# Pairing with an exposed strand: a minibinder for a periplasmic protein-like protein

The target is a periplasmic protein-like protein from Terriglobia, and the binder is a 71-residue minibinder. Every structure and every verdict here is computed by a model; none is measured at the bench.

Target sequence: MSNTMIMTRFAWAFIYAANALAGDIVIHLDDAAIPSRQVIRYQCDSNAPKLGLPDGPFQVEYINAGGNSLAVLPISGKPVIFANVLSGSGARYAAQQYIWWEAAGRSVSLTSDTLAGKVESICRRVNAK

Starting design: SQRREFSADDADNAESPGEVLQRALERVFGLDENAALTAESITVDGNTLTLLVTYTRGDEVRRYRLLFVRQ

Here is the predicted structure of the unmutated complex.
Amino acid sequence: MSNTMIMTRFAWAFIYAANALAGDIVIHLDDAAIPSRQVIRYQCDSNAPKLGLPDGPFQVEYINAGGNSLAVLPISGKPVIFANVLSGSGARYAAQQYIWWEAAGRSVSLTSDTLAGKVESICRRVNAK
Amino acid sequence: SQRREFSADDADNAESPGEVLQRALERVFGLDENAALTAESITVDGNTLTLLVTYTRGDEVRRYRLLFVRQ
């Protein structure tokens, strides 16, 4: 009886842990910060598939919360989160080896820069229908 | 499950808010560019931005709730 209850609790805990979140990560904002979301559609040049971007138009979701800026891009069919990294010009977002860089009022690029070399795709915003 | 908290206002002159966030995530997930975060869902509720995220690194897969909470 006791061993059966232990095995049952262990099995239940194992199943529960497999379905549960590993945890919460909490970022505290200034009380003046208002979270917002914006979706922008892009079409990229023929290099896009080399970087894991779709061949056709795709959406990027921009998320802003208290100076924290994220961009969500479809890389190899997955919604990868890029974190904003501000520089002296434009808006830059980074994830793994990728940089998503939006120059003010112009084109945007996705660049993969590794020891093997640099690959770049140039993208433009396209109108929503 | 665990709860880890960070302040997004810790940026210095040479560090953008995105760099502060990336540094905080690296402390949670380790210092490695082989890790990826993917957004399973995104919800904005006035005071709180909530992302359900999947962390992957090699064969390791974990799910977290990433919350940006106004004070």
């Amino acid at each position: 009886m006791s061993n059966t209850m232990i095995m049952t609790r262990f099995a239940w805990a194992f199943i529960y842990a497999a379905n549960a979140l590993a945890g919460d990560i909490v970022i505290h904002l200034d009380d003046a910060a208002i979270p917002s979301r914006q979706v922008i559609r892009y079409q990229c040049d023929s290099n896009a598939p080399k970087l894991g971007l779709p061949d056709g138009p795709f959406q990027v979701e921009y998320i802003n919360a208290g100076g924290n800026s994220l961009a969500v891009l479809p890389i190899s069919g997955k919604p990868v989160i890029f974190a904003n990294v501000l520089s002296g010009s434009g808006a830059r977002y980074a994830a793994q080896q990728y940089i998503w860089w939006e120059a003010a009022g112009r084109s945007v690029s996705l660049t993969s820069d590794t020891l093997a070399g640099k690959v770049e795709s140039i993208c433009r915003r396209v109108n929503a229908k | 499950s665990q709860r880890r908290e960070f302040s997004a206002d810790d940026a210095d002159n040479a560090e953008s808010p995105g760099e502060v966030l990336q540094r905080a995530l690296e402390r949670v997930f380790g210092l490695d560019e082989n890790a990826a975060l993917t957004a399973e869902s995104i919800t904005v509720d006035g005071n709180t931005l909530t992302l359900l995220v999947t962390y992957t690194r090699g064969d390791e897969v974990r799910r977290y709730r990433l919350l940006f909470v106004r004070q």

The starting design sits along a target strand running from Gly23 to Leu29. Two binder strands, residues 2 to 7 and 62 to 70, both form backbone hydrogen bonds with it. Between the backbone contacts, binder side chains such as Phe6, Leu21, Phe29, Leu66 and Phe68 cover target Ile25, Ile27 and Leu29. Binder Arg3 and Arg65 form salt bridges with target Asp24. A third binder strand pairs with the target around Pro79 and Ile81, with Ala39 and Ile42 facing the surface there.

## E5K and L66E

The first design changes Glu5 on the first strand and Leu66 on the last. Together the substitutions are predicted to impair binding severely, and the starting design remains the best so far. Glu5 had packed on target Val26 and His28 and hydrogen-bonded to His28, while Leu66 covered Ile25. The model no longer settles on a reliable arrangement of the two chains, so the new contacts can't be read. A likely contributor is the charge that L66E places against greasy Ile25.

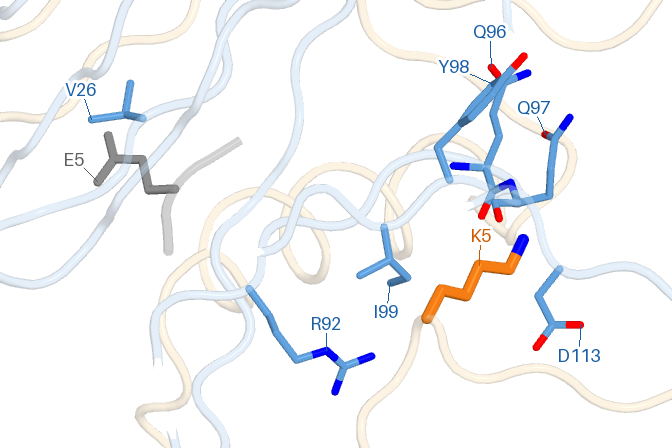
Close-up of E5K laid onto the earlier design's pose, with the old side chain gray, the new one orange and target residues including Val26, Gln96 and Tyr98 blue. Each close-up shows one of several predicted models, with close polar atoms joined by dashes; the discussion ignores those that don't recur across predictions.

## S1N and Q2S

These substitutions sit at the binder's N-terminus, beside target Leu21 to Asp24. Predicted binding is about unchanged, and the starting design stays in place. Residue 1 touches the target only lightly before and after. Residue 2 keeps its backbone hydrogen bonds with Ala22 and Asp24, which probably explains why its side chain can change so freely.

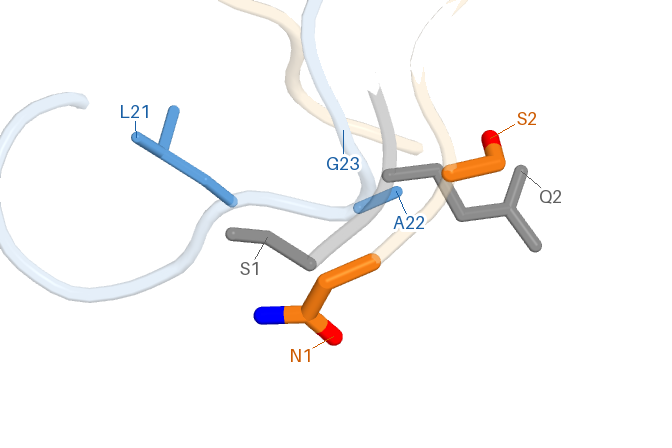
Close-up of S1N and Q2S near target Leu21, Ala22 and Gly23.

## E5Y, G18F and E19H

Here Glu5 changes again, along with Gly18 and Glu19 in the loop before the helix. The design is predicted to impair binding, so the starting design is still the reference. Phe18 gains packing on target Gly67 and Asn68, but Tyr5 loses the contacts with Val26 and His28, and His19 loses the backbone hydrogen bonds with Asn84. Nearby, Gln2 and Arg3 also let go of Asp24. The added aromatic contact evidently doesn't make up for these losses, though the three substitutions can't be separated.

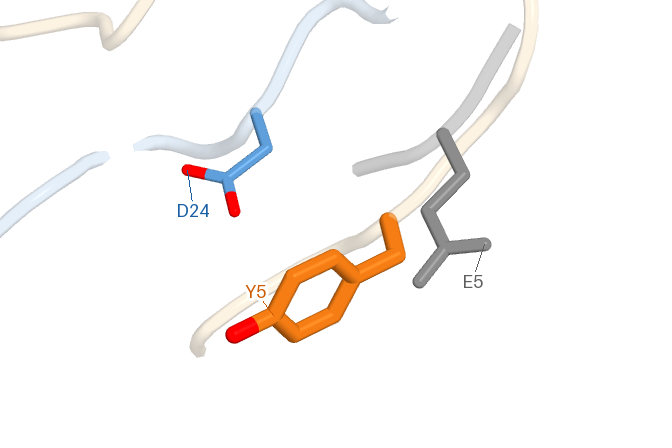
Close-up of E5Y, with the old binder laid onto the new pose and target Asp24 shown.

## F29N and R65I

Phe29 lies on the helix over target Ile25, and Arg65 is on the last strand beside Asp24. Changing both is predicted to impair binding severely, and neither substitution is kept. Asn29 has no steady contact with the target. Ile65 keeps the backbone hydrogen bonds with Gly23 and Ile25 but loses the salt bridge with Asp24 and the packing on Leu21. The likely reason is a double loss: an aromatic side chain over a greasy residue, and a positive charge beside a negative one.

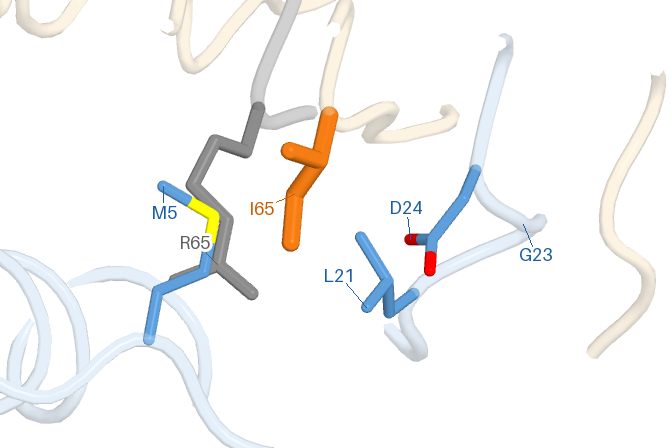
Close-up of R65I near target Leu21, Gly23 and Asp24.

## R4Y and E15D

Arg4 lies on the first strand, and Glu15 is in a loop away from the target. This design is predicted to improve binding and becomes the best design so far, carrying both substitutions forward. Tyr4 keeps the backbone hydrogen bonds with Asp24 and Val26 and adds packing on Ile25. Residue 15 makes no steady contact either way. The new aromatic contact with Ile25 is the most visible explanation, though E15D isn't tested alone.

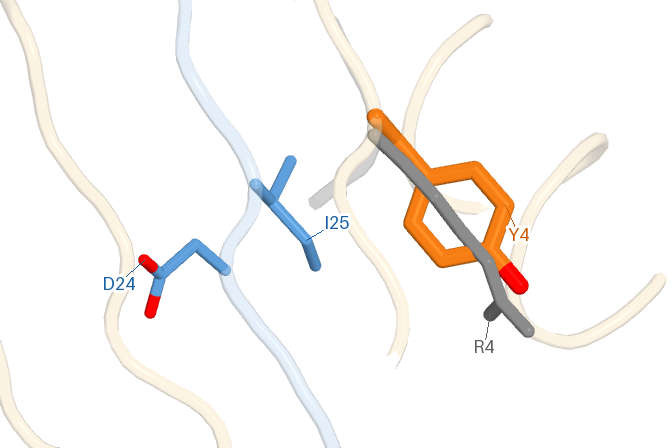
Close-up of R4Y near target Asp24 and Ile25.

## R63A and F68W

Both positions are on the last strand, Arg63 near target Asn19 and Phe68 over Ile27 and Leu29. The pair is predicted to impair binding, so the R4Y, E15D design is retained. Trp68 keeps all of the old packing and adds Leu70. Ala63 keeps its backbone pairing with Ala22, but the arginine's hydrogen bond to the backbone of Asn19 and its packing on Asn19 and Leu21 are gone. Those lost arginine contacts are a plausible cause, although the bulkier tryptophan may also contribute.

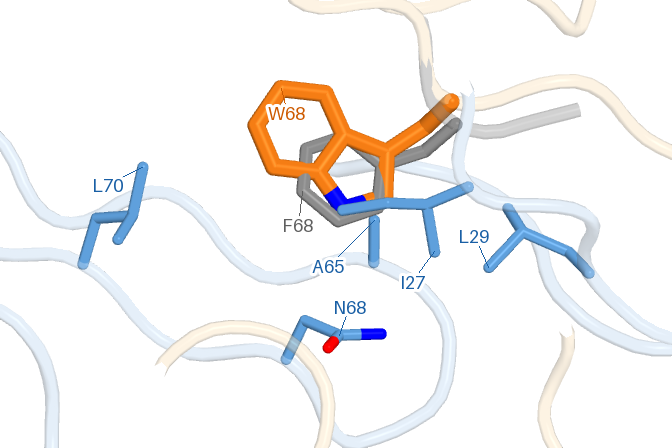
Close-up of F68W near target Ile27, Leu29, Ala65, Asn68 and Leu70.

## P17A, E33A and L52I

These three substitutions fall at the edges of the interface: two in loops and one on the third strand. Predicted binding is about unchanged, and the best design so far stays as it was. Ala17 and Ala33 trade packing on target Gly67 and Gln96 for lighter touches, and residue 52 only grazes Leu21 in either form. These side chains probably contribute little, which fits their peripheral positions.

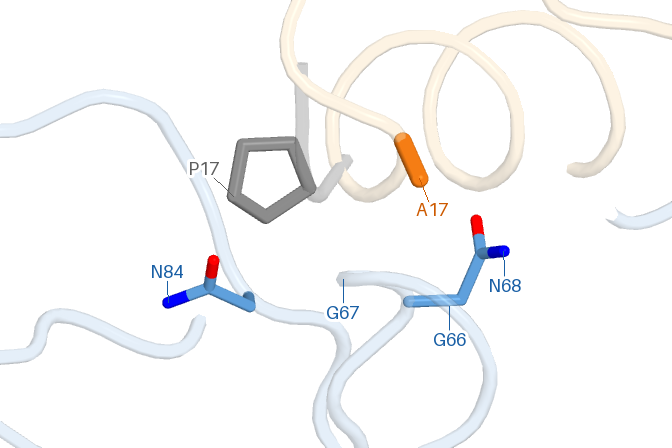
Close-up of P17A near target Gly66, Gly67, Asn68 and Asn84.

## I42V, Y64L and F68L

Ile42 lies over target Arg37 and Ile63, Tyr64 over Ala22 to Ile25, and Phe68 over Ile27 and Leu29. Trimming all three is predicted to impair binding, and none is carried forward. Val42 keeps its packing, though it loses a backbone hydrogen bond to Arg37. Leu64 only brushes the surface that the tyrosine had covered, and Leu68 packs on Leu29 alone. The smaller contact area may explain the result, but the design doesn't show which substitution matters most.

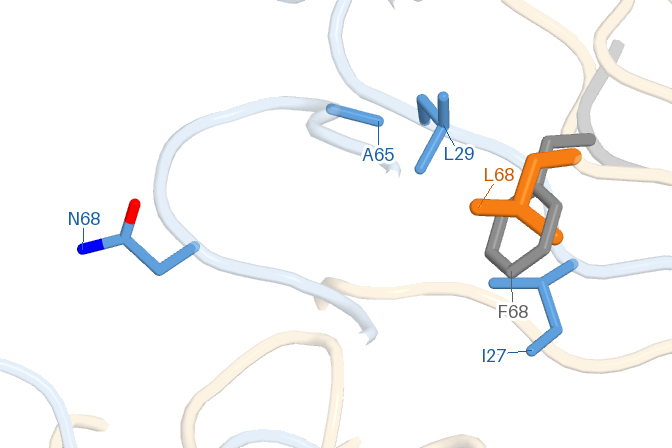
Close-up of F68L near target Ile27, Leu29, Ala65 and Asn68.

## L66A and L67P

These neighbors sit in the middle of the last strand. Changing them is predicted to impair binding severely, and the best design so far is unchanged. Leu66 had packed on target Ile25 and Ile27; Ala66 has no steady contact. Leu67 had packed on Asp24 and Val26 and formed backbone hydrogen bonds with Ile25 and Ile27, all of which Pro67 loses. Proline generally disrupts strand pairing, so it is a likely culprit, with the small alanine adding to the loss.

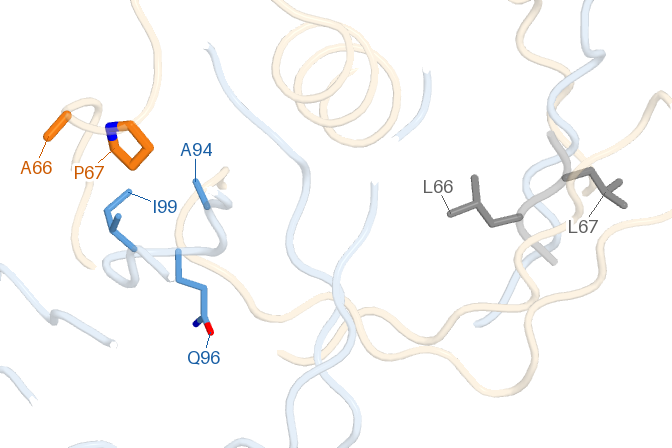
Close-up of L67P and L66A, with the old binder laid onto the new pose and target Ala94, Gln96 and Ile99 shown.

## Y64L and Q71N

Tyr64 changes to leucine again, this time with Gln71 at the C-terminus. The design is predicted to impair binding and is set aside. Leu64 again only skims target Gly23 and Ile25, where the tyrosine had packed on both and on Ala22. Asn71 loses the backbone hydrogen bonds with Leu29. The broad aromatic ring probably suits this patch better than leucine, but Q71N may share the blame.

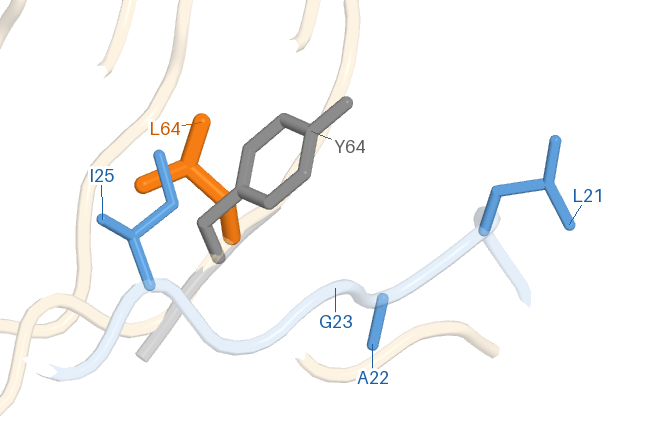
Close-up of Y64L near target Leu21, Ala22, Gly23 and Ile25.

## V20E and V69F

Val20 starts the helix beside target Ile27, and Val69 is near the end of the last strand. Together the substitutions are predicted to impair binding, so neither is adopted. Phe69 keeps its backbone pairing and gains packing on Val26. Glu20, however, loses its contact with Ile27. A charged side chain is poorly suited to a greasy neighbor, which may outweigh the gain at 69.

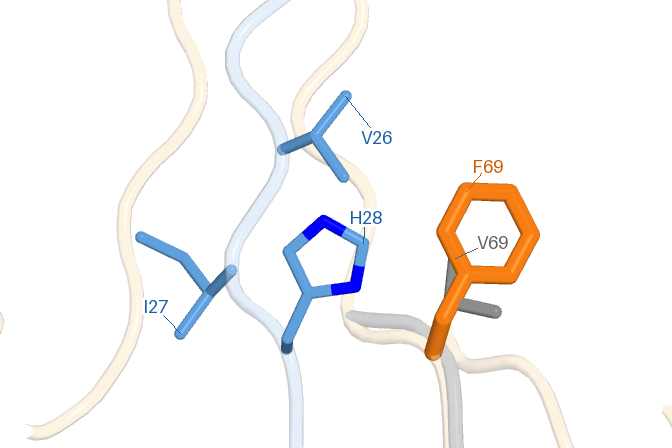
Close-up of V69F near target Val26, Ile27 and His28.

## E19Q and V69I

Residue 19 is in the loop before the helix, and Val69 now changes to isoleucine. The design is predicted to improve binding and becomes the best design so far, with both substitutions retained. Ile69 keeps the backbone hydrogen bonds with target Ile27 and Leu29 and adds packing on Val26, while Gln19 gains only a light touch on Leu86. The extra greasy contact at 69 is the likelier source, though the two aren't separated.

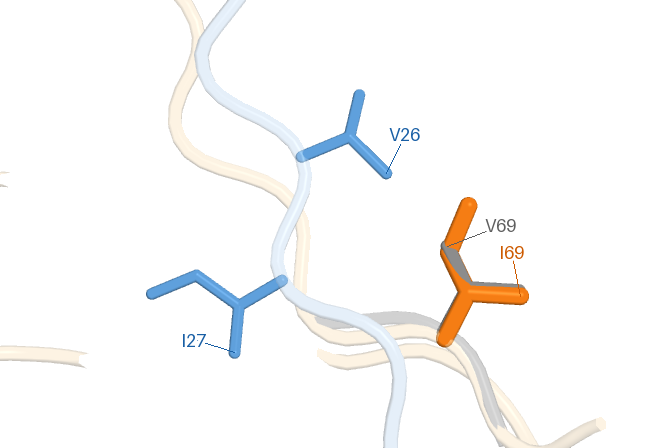
Close-up of V69I near target Val26 and Ile27.

## A39L, L66I and F68L

Ala39 faces target Ile81 from the second strand; Leu66 and Phe68 are on the last. This design is predicted to improve binding and is the new best design so far, keeping all three substitutions. Leu39 adds packing on Val72, and Ile66 still covers Ile25. Leu68 keeps only Leu29 of the phenylalanine's four packing partners, and the salt bridge from Arg3 to Asp24 disappears. The contacts don't clearly explain the gain.

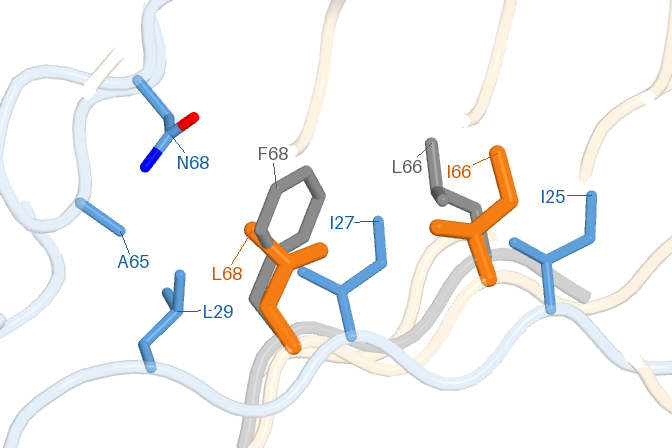
Close-up of F68L and L66I near target Ile25, Ile27, Leu29, Ala65 and Asn68.

## S7D and V20S

Ser7 lies near target His28, and Val20 again faces Ile27. The pair is predicted to impair binding severely, leaving the best design so far as it was. Ser20 reduces firm packing on Ile27 to a light touch and loses a backbone hydrogen bond to Asn68. Residue 7 only grazes His28 in both forms. Replacing a greasy side chain with a small polar one probably hurts, but these local changes seem modest for so large a drop.

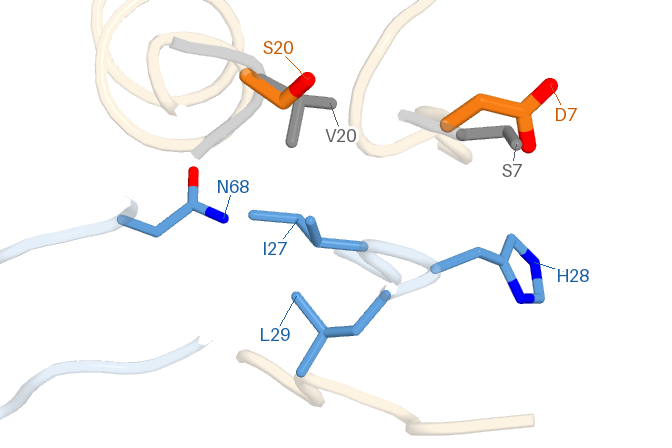
Close-up of V20S and S7D near target Ile27, His28, Leu29 and Asn68.

## G18S and L39A

Here the loop glycine becomes serine, and residue 39 returns to alanine. Predicted binding is about unchanged, so the best design so far keeps Gly18 and Leu39. Ser18 gains packing on target Gly67. Ala39 gives up Val72 but keeps Ile81 and its backbone pairing with Pro79. The larger side chain at 39 may therefore matter little, unless G18S is compensating for its loss.

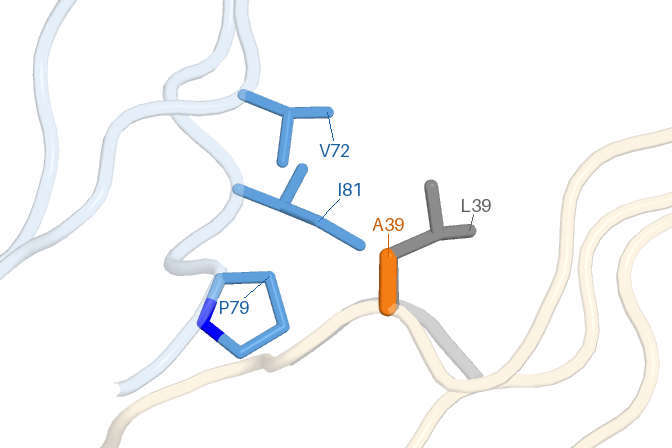
Close-up of L39A near target Val72, Pro79 and Ile81.

## V28I and R70K

Val28 is on the helix over target Ile25, and Arg70 ends the last strand near Asp31. The design is predicted to impair binding, and neither substitution is kept. Ile28 still packs on Ile25. Lys70 stays positively charged and reaches Ala33, but loses the salt bridge with Asp31 and the packing on Asp31 and Ile34. Arginine's larger charged group probably suits this site better.

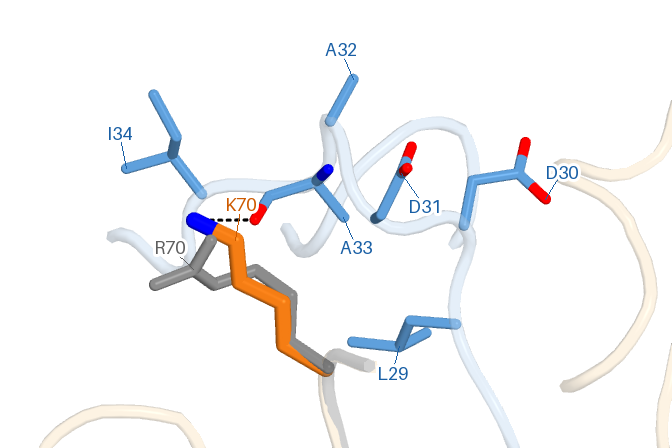
Close-up of R70K near target Leu29, Asp31, Ala33 and Ile34.

## The final design

The overall best is the design that added A39L, L66I and F68L to R4Y, E15D, E19Q and V69I. It is predicted to bind far better than the starting design, with a confidently modelled interface.

Final design: SQRYEFSADDADNADSPGQVLQRALERVFGLDENAALTLESITVDGNTLTLLVTYTRGDEVRRYRILLIRQ

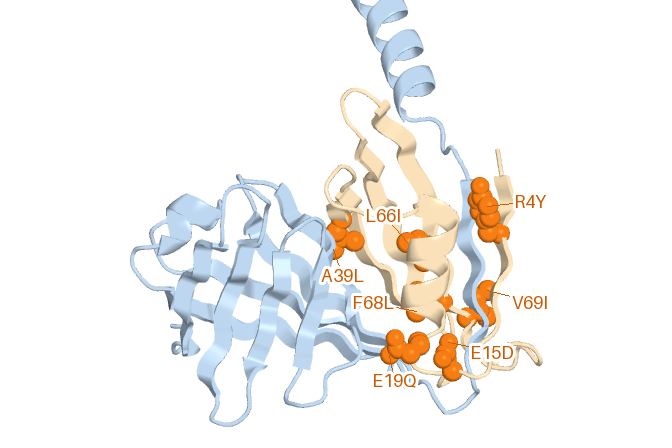
The whole final complex, with the target pale blue, the binder pale orange and the side chains that differ from the start as orange spheres.

## What this target wants from a binder

The predictions favor a binder that pairs two strands with the target's Gly23 to Leu29 strand and fills the spaces around it with greasy side chains. Leucine or isoleucine at 66 suits Ile25, whereas glutamate and alanine there appear only in severely impaired designs. Valine at 20 looks preferable to glutamate or serine, and isoleucine at 69 is promising. Tyrosine seems to suit both 4 and 64, and phenylalanine suits 29.

Charge belongs at the edges: arginine at 65 faces Asp24, arginine at 70 faces Asp31, and arginine at 63 reaches Asn19. Position 68 is less settled, since leucine appears in both an impaired and an improved design. Positions 1, 2, 17, 33 and 52 look tolerant, and 39 accepts alanine or leucine.

The predictions advise against proline within the pairing strand, and against charged or small polar side chains facing Ile25 and Ile27. Because most substitutions were tested in company, these preferences are best treated as hypotheses to test one at a time.